The target is a transcriptional antiterminator from Pseudoalteromonas, or possibly one domain of it: MISCSDYDYFEIVCLFHYPVTIELSSGEQRSGVALDLCRDTHKNECLKLSVGDQTSLVQLTQITKLTINTSNPHFSEKLFS

The starting design is a 72-residue minibinder: QREELREEFERLNRKFKRMAKYIKEAPSSEKIEFAREAVNIFIEDLEESYKKGKIDAEKFNLFYQGALELIQ

Folding the sequences together gives this model.
Amino acid sequence: MISCSDYDYFEIVCLFHYPVTIELSSGEQRSGVALDLCRDTHKNECLKLSVGDQTSLVQLTQITKLTINTSNPHFSEKLFS
Amino acid sequence: QREELREEFERLNRKFKRMAKYIKEAPSSEKIEFAREAVNIFIEDLEESYKKGKIDAEKFNLFYQGALELIQ
């Protein structure tokens, strides 16, 4: 369940295209550039993440931790669980 | 197709509104630099959408002018 305040953290990383590491509810981690918030074919809200030359969509509800991998004035790390 | 075009417009509009809110509420000490950076990134996204045919020229111009007004 994504609160309005939690959603803002995802908006910031996408607004600035920050390099991030996310941790999923499965325990899996992925790193890449946060590009956008969009919806998959089932209308679930997703983070669009650029990894190398590929992009992937990760459902926001599956993300338990968001880390910005660069020095910035906004935040370094946020837990969502 | 039409649903895809509508979804792209909604995506860009939502991103624009978040950018506008950020710029309006940002602390003045770093506001100009972050505002310019945010607008540049939005314009690159906007240009890609136009190049891919996901928005028409009228919508492109509205977003472009709106973004420039945020950093006037």
């Amino acid at each position: 369940m994504i609160s309005c305040s939690d959603y803002d953290y995802f908006e910031i990383v996408c607004l600035f295209h920050y390099p991030v590491t996310i941790e999923l509810s499965s325990g899996e981690q992925r790193s890449g550039v946060a590009l956008d918030l969009c919806r998959d074919t089932h209308k679930n809200e997703c983070l669009k993440l650029s990894v190398g030359d590929q992009t992937s969509l990760v459902q926001l509800t599956q993300i338990t931790k968001l880390t910005i991998n660069t020095s910035n004035p906004h935040f370094s790390e946020k837990l969502f669980s | 197709q039409r649903e895809e075009l509508r979804e792209e417009f909604e995506r860009l509009n939502r991103k624009f509104k978040r950018m506008a809110k950020y710029i309006k509420e940002a602390p003045s000490s770093e506001k100009i630099e972050f505002a310019r950076e945010a607008v540049n990134i939005f314009i690159e996204d906007l240009e890609e959408s136009y190049k891919k045919g996901k928005i028409d020229a009228e919508k492109f111009n509205l977003f472009y002018q709106g973004a420039l007004e945020l950093i006037q």

The site centres on a target helix that presents hydrophobic I12, L15 and F16 next to acidic D8 and E11. Around it lie H17, a loop running from S71 to H74, and a strand carrying D36 and L37.

From the binder's first helix, R11 and R18 form salt bridges with target D36 and E11 respectively. Binder M19 rests on target L15, and Y22 lies against target L15, F16 and H74, hydrogen bonding to the histidine. From the second helix, F34, E37, A38 and I41 surround target F16.

All structures and effects on binding described here are computed predictions, not measurements. Each mutant is made from and compared with the current lead, initially the starting design.

R14E/I41P is less likely to bind, by the model, and is dropped. Binder R14 only grazes target L37 and C38, while I41 sits against target F16 and H17. The mutant cannot be placed reliably, so any explanation is an inference. Proline probably disturbs the second helix, and glutamate may be unwelcome near target D36.

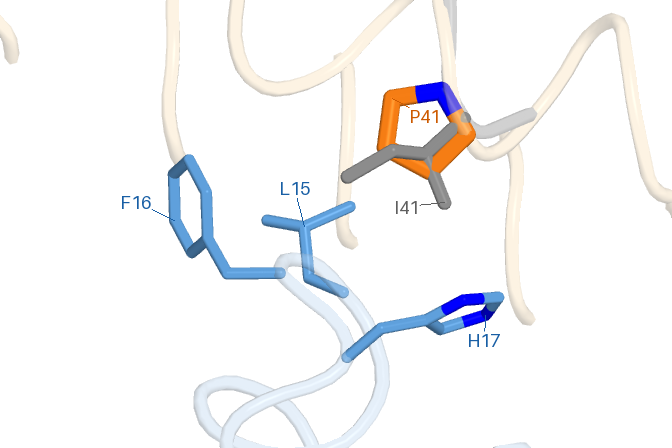
I41P overlaid on the earlier pose near target L15, F16 and H17, with the old side chain gray, the new one orange and target residues blue. Dashes in these pictures mark polar contacts in a single prediction; only those that persist from model to model count as bonds in the text.

R11K/E37I is predicted to be far more likely to bind and becomes the current lead. Binder K11 only brushes target D36, but R14 takes over the salt bridge. Binder I37 touches target F16 as the glutamate did, now without a negative charge beside the aromatic ring. Either change could account for the gain.

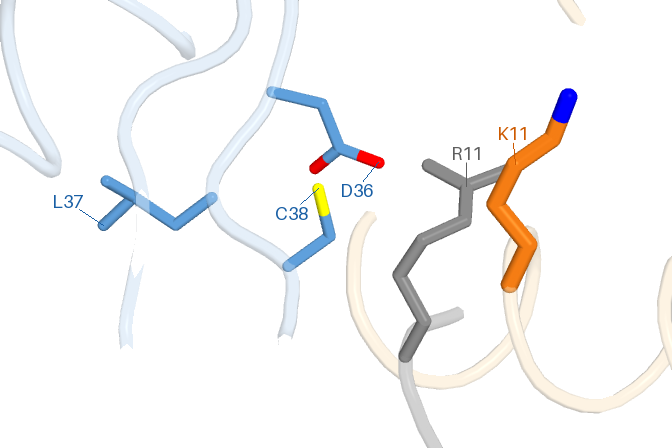
R11K beside target D36, L37 and C38.

With R14L/I41L, the model finds binding far less likely and offers no dependable pose. Leucine at binder position 14 cannot keep the new salt bridge to target D36. At position 41 it preserves hydrophobicity but branches differently, which may fit target F16 and H17 less well.

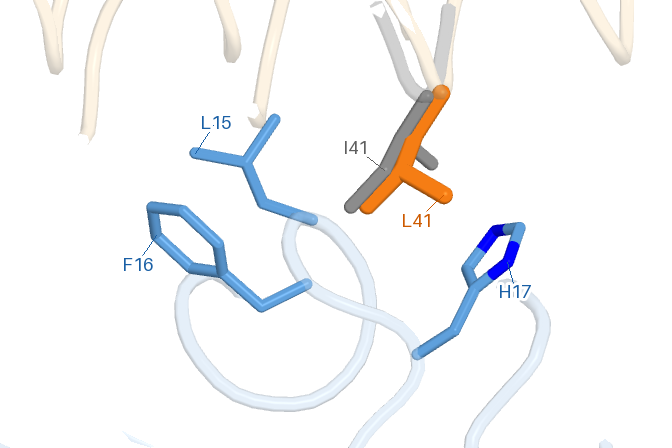
I41L beside target L15, F16 and H17.

R14I/K15I/I37L comes out far less likely to bind. In the current lead, binder R14 pairs with target D36, K15 lies against that aspartate, and I37 touches target F16. The new contacts are uncertain, but replacing two positive side chains with hydrocarbon plausibly leaves the aspartate without a partner.

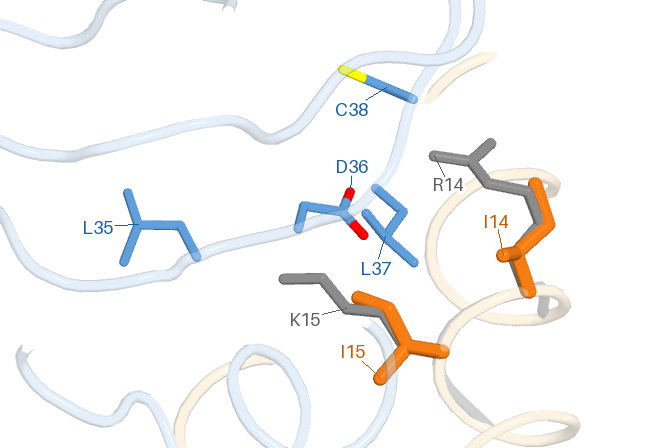
R14I/K15I superimposed on the earlier pose, with target L35, D36, L37 and C38.

The model rates Y22E/F63Y far less likely to bind, and settles on no clear placement. Binder F63, on the third helix, has no lasting target contact, so suspicion falls on position 22. There a carboxylate replaces a ring that covers target L15, F16 and H74, a poor trade on a largely nonpolar surface. An effect of F63Y on the binder's fold remains possible.

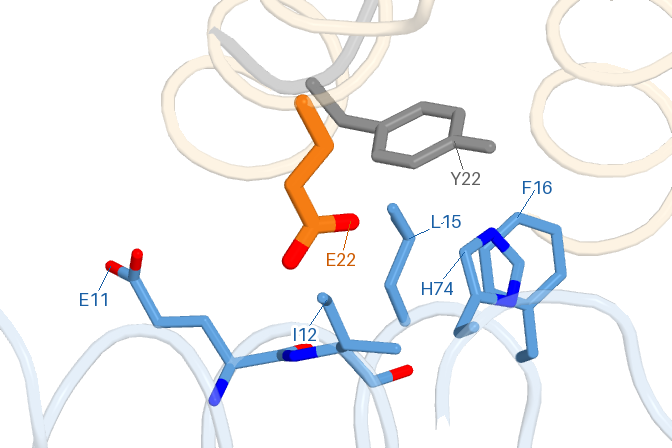
Y22E overlaid on the earlier pose, with target E11, I12, L15, F16 and H74.

For K21Y/F34W, binding is predicted to be far less likely. Tyrosine cannot reproduce the salt bridges from binder K21 to target D8 and E11. Tryptophan may also be too bulky where binder F34 meets target F16, P73 and H74. Without a trustworthy pose, neither explanation can be checked.

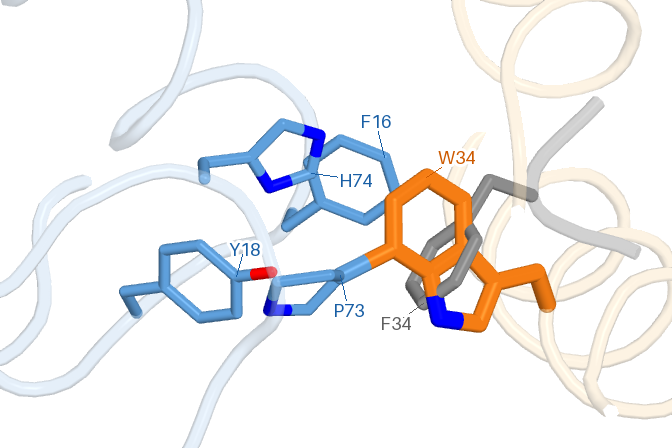
F34W beside target F16, Y18, P73 and H74.

F34L/I37R is far more likely to bind, by the model, and takes over as the current lead. The contacts do not explain why: binder L34 still meets target F16, P73 and H74, and R37 still lies on F16. Perhaps the smaller leucine fits more comfortably, or arginine lays its long stem on the ring while adding a charge that suits an acidic target.

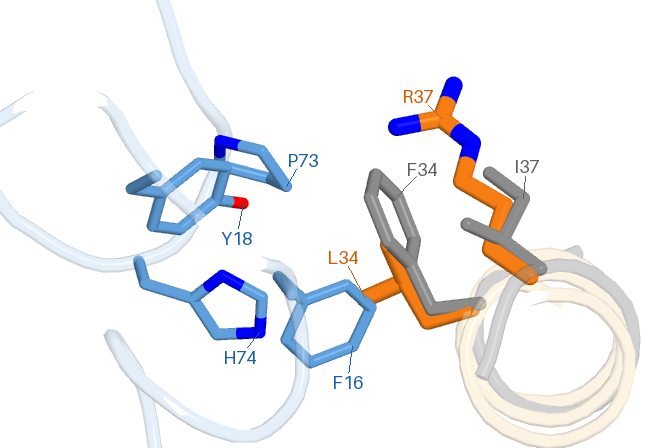
F34L/I37R with target F16, Y18, P73 and H74.

R37E/I41N makes binding far less likely in the model. Binder E37 stays on target F16. N41 keeps target H17 and hydrogen bonds to the backbone of target L15, but gives up F16. Elsewhere, binder R18 gains a hydrogen bond to target Y7, while Y22 loses its packing against target H74. The new hydrogen bonds apparently cannot make up for the lost packing, the reversed charge, or both.

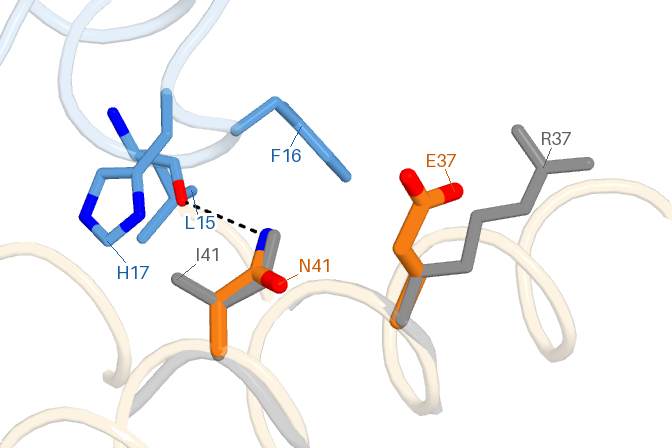
R37E/I41N beside target L15, F16 and H17.

The prediction for R18E/Y22F/R37F is that it is far less likely to bind. In the current lead, binder R18 forms salt bridges with target E11 and D36 and hydrogen bonds to the backbone of target L37, so glutamate there would probably be repelled. Y22F also removes the hydroxyl that can bond to target H74, and R37F takes away another positive charge. No reliable pose emerges to show which matters most.

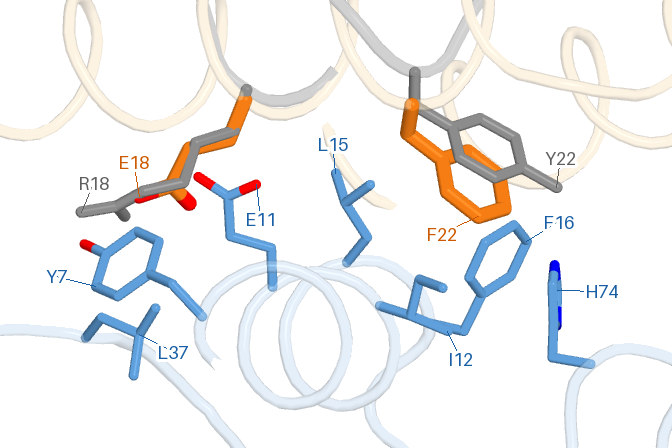
R18E/Y22F superimposed on the earlier pose, with target residues including E11, L15, F16, L37 and H74.

R18K/Y22L/E30W is more likely to bind, by the model, and is carried forward as the current lead. Binder K18 leaves the target strand, pairing with D8 and E11 and resting on L15. Binder L22 gives up target L15 and H74 and now covers I12 and F16. Where binder E30 had no lasting contact, W30 lays its broad ring against target S71, N72 and P73.

Neighbouring contacts shift too. Binder K11 gains a salt bridge to target D36 and a hydrogen bond to the backbone of target L37, K15 moves its packing from target D36 to L15, and K21 loses its salt bridges. The added loop coverage is an appealing explanation, but no single substitution can be given the credit.

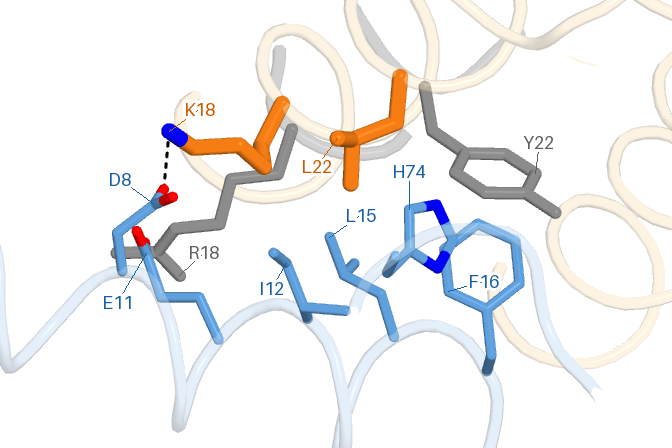
R18K/Y22L with the old binder overlaid on the new pose, near target D8, E11, I12, L15, F16 and H74.

L34E/A38L is computed to be far less likely to bind, and its position on the target is unresolved. Glutamate puts a charge where binder L34 nestles among target F16, P73 and H74. Binder A38 already reaches F16 with just a methyl group, so leucine may well crowd the ring.

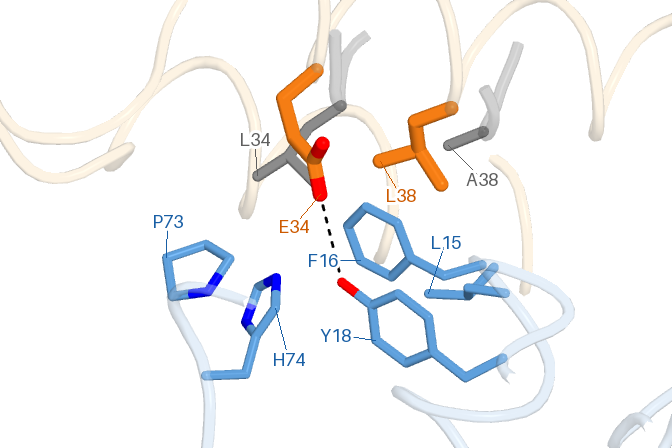
L34E/A38L with target L15, F16, Y18, P73 and H74.

With K18R/R37Y/I41L, the predicted chance of binding falls sharply. In the current lead, binder R37 both lies on target F16 and hydrogen bonds to the backbone of F16 and H17, a double role that tyrosine is unlikely to fill. The other substitutions keep their chemistry but change shape, at position 18 beside target D8 and E11 and at position 41 beside F16 and H17. The mutant's own contacts cannot be established.

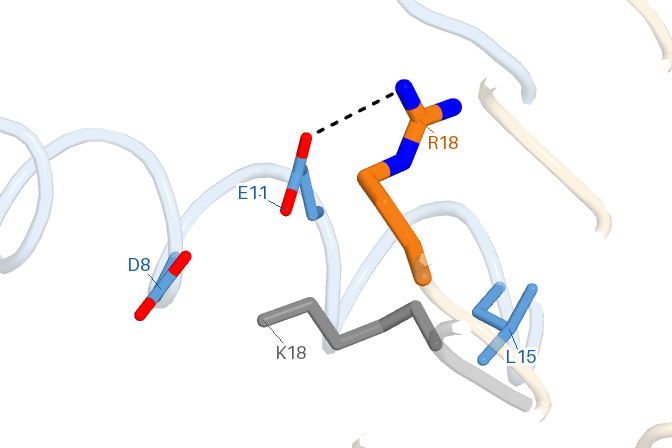
K18R beside target D8, E11 and L15.

K18R/R37D is far less likely to bind, according to the model, which cannot place it with any certainty. Aspartate's short, negative side chain cannot donate the hydrogen bonds that binder R37 makes to the target backbone. K18R may contribute as well: arginine served in earlier leads, but might suit the rearranged interface less well.

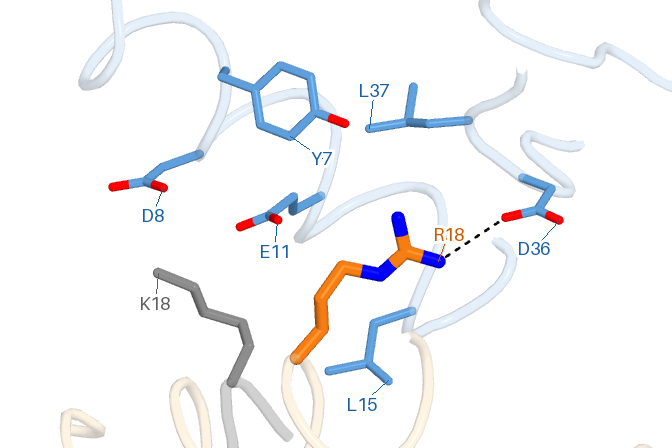
K18R with target Y7, D8, E11, L15, D36 and L37.

The model judges K18R/L22M far less likely to bind. Binder R18 keeps target E11 but loses D8 and L15. Binder K11 also lets go of target D36 and L37, and K15 leaves target L15. Meanwhile M22 touches more than leucine did, adding target L15 and H74 to I12 and F16. Wider contact at one position seemingly does not offset the losses along the first helix.

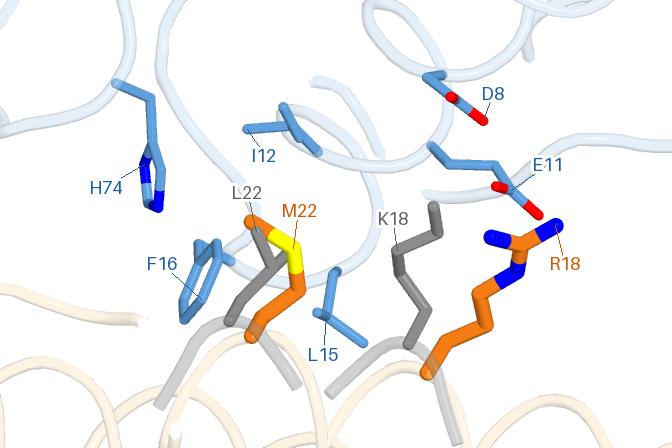
K18R/L22M with target D8, E11, I12, L15, F16 and H74.

M19F/I41L is predicted to be far less likely to bind and has no well-defined pose. Binder M19 only skims target L15, and a rigid ring may not fit there. Leucine again replaces the isoleucine that meets target F16 and H17. Three mutants containing I41L have now done badly, which is suggestive, although each carries other substitutions.

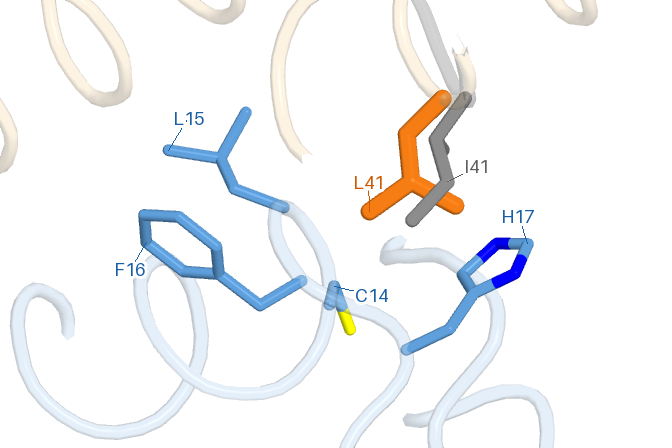
I41L overlaid on the earlier pose, with target C14, L15, F16 and H17.

For L22Y/W30K/L34I, the modelled likelihood of binding is far lower. Binder K30 makes no stable contact where W30 covered the target loop. Binder I34 keeps target F16 and P73 but loses H74, Y22 keeps target I12 but trades F16 for L15, and P27 comes away from target P73. Binder K15 and K18 leave target L15, although K18 gains packing against target E11 and R37 against target Y18. A weaker hold on the loop is a plausible cause.

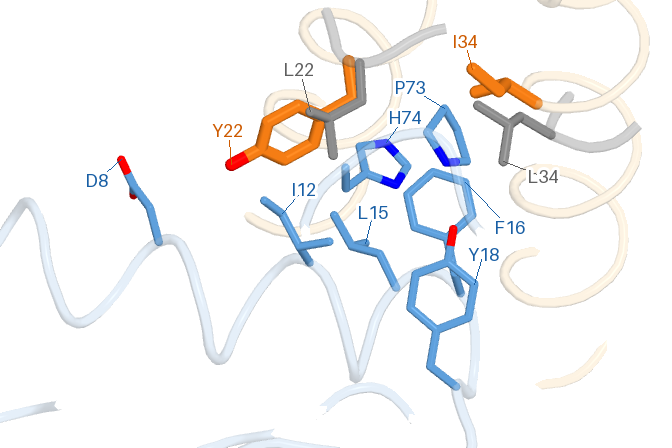
L22Y/L34I with target residues including I12, L15, F16, P73 and H74.

M19E/A38F is far less likely to bind, by the model, and yields no convincing complex. Glutamate at binder position 19 brings a negative charge near hydrophobic target L15 and acidic E11. Phenylalanine at position 38, like leucine before it, probably needs more room than target F16 allows.

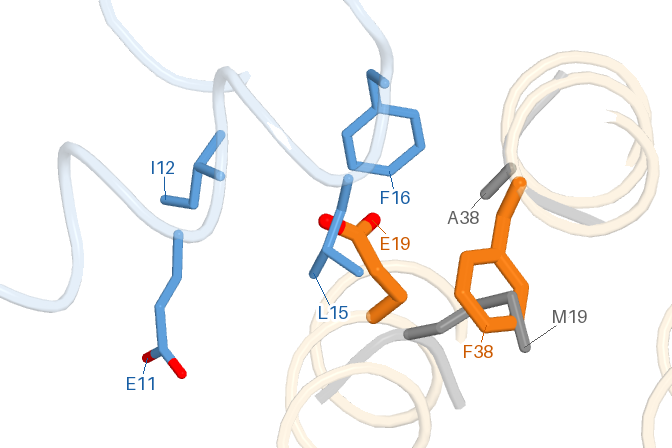
M19E/A38F superimposed on the earlier pose, with target E11, I12, L15 and F16.

The best design overall carries R11K/R18K/Y22L/E30W/F34L/E37R and is predicted to be far more likely to bind than the start, with a confidently modelled interface: QREELREEFEKLNRKFKKMAKLIKEAPSSWKIELARRAVNIFIEDLEESYKKGKIDAEKFNLFYQGALELIQ

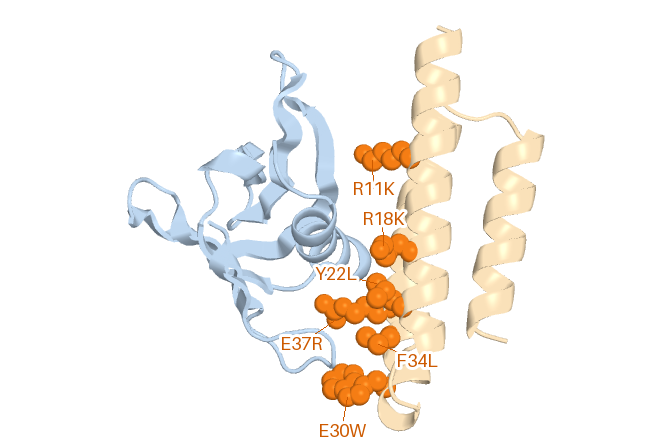
The whole final complex, with the target pale blue, the binder pale orange and side chains that differ from the start as orange spheres.

The predictions favor a binder that encloses target F16 with closely fitting side chains: leucines at binder positions 22 and 34, a small alanine at 38 and isoleucine at 41. Arginine at 37 both covers the ring and hydrogen bonds to the adjacent target backbone. On one flank, binder W30 and P27 extend the packing onto the target loop around P73. On the other, positive side chains meet the target's acids, with binder K11 and K15 at D36 and K18 at D8 and E11.

The model disfavors mutants that strip positive charge from the face near those acids, place carboxylates around target L15 and F16, enlarge binder A38, replace I41 or give up the loop contacts. Even conservative swaps such as I41L and K18R appear only in losing mutants. Because every mutant combines substitutions, these preferences are inferences about individual positions, and they are best supported as a set.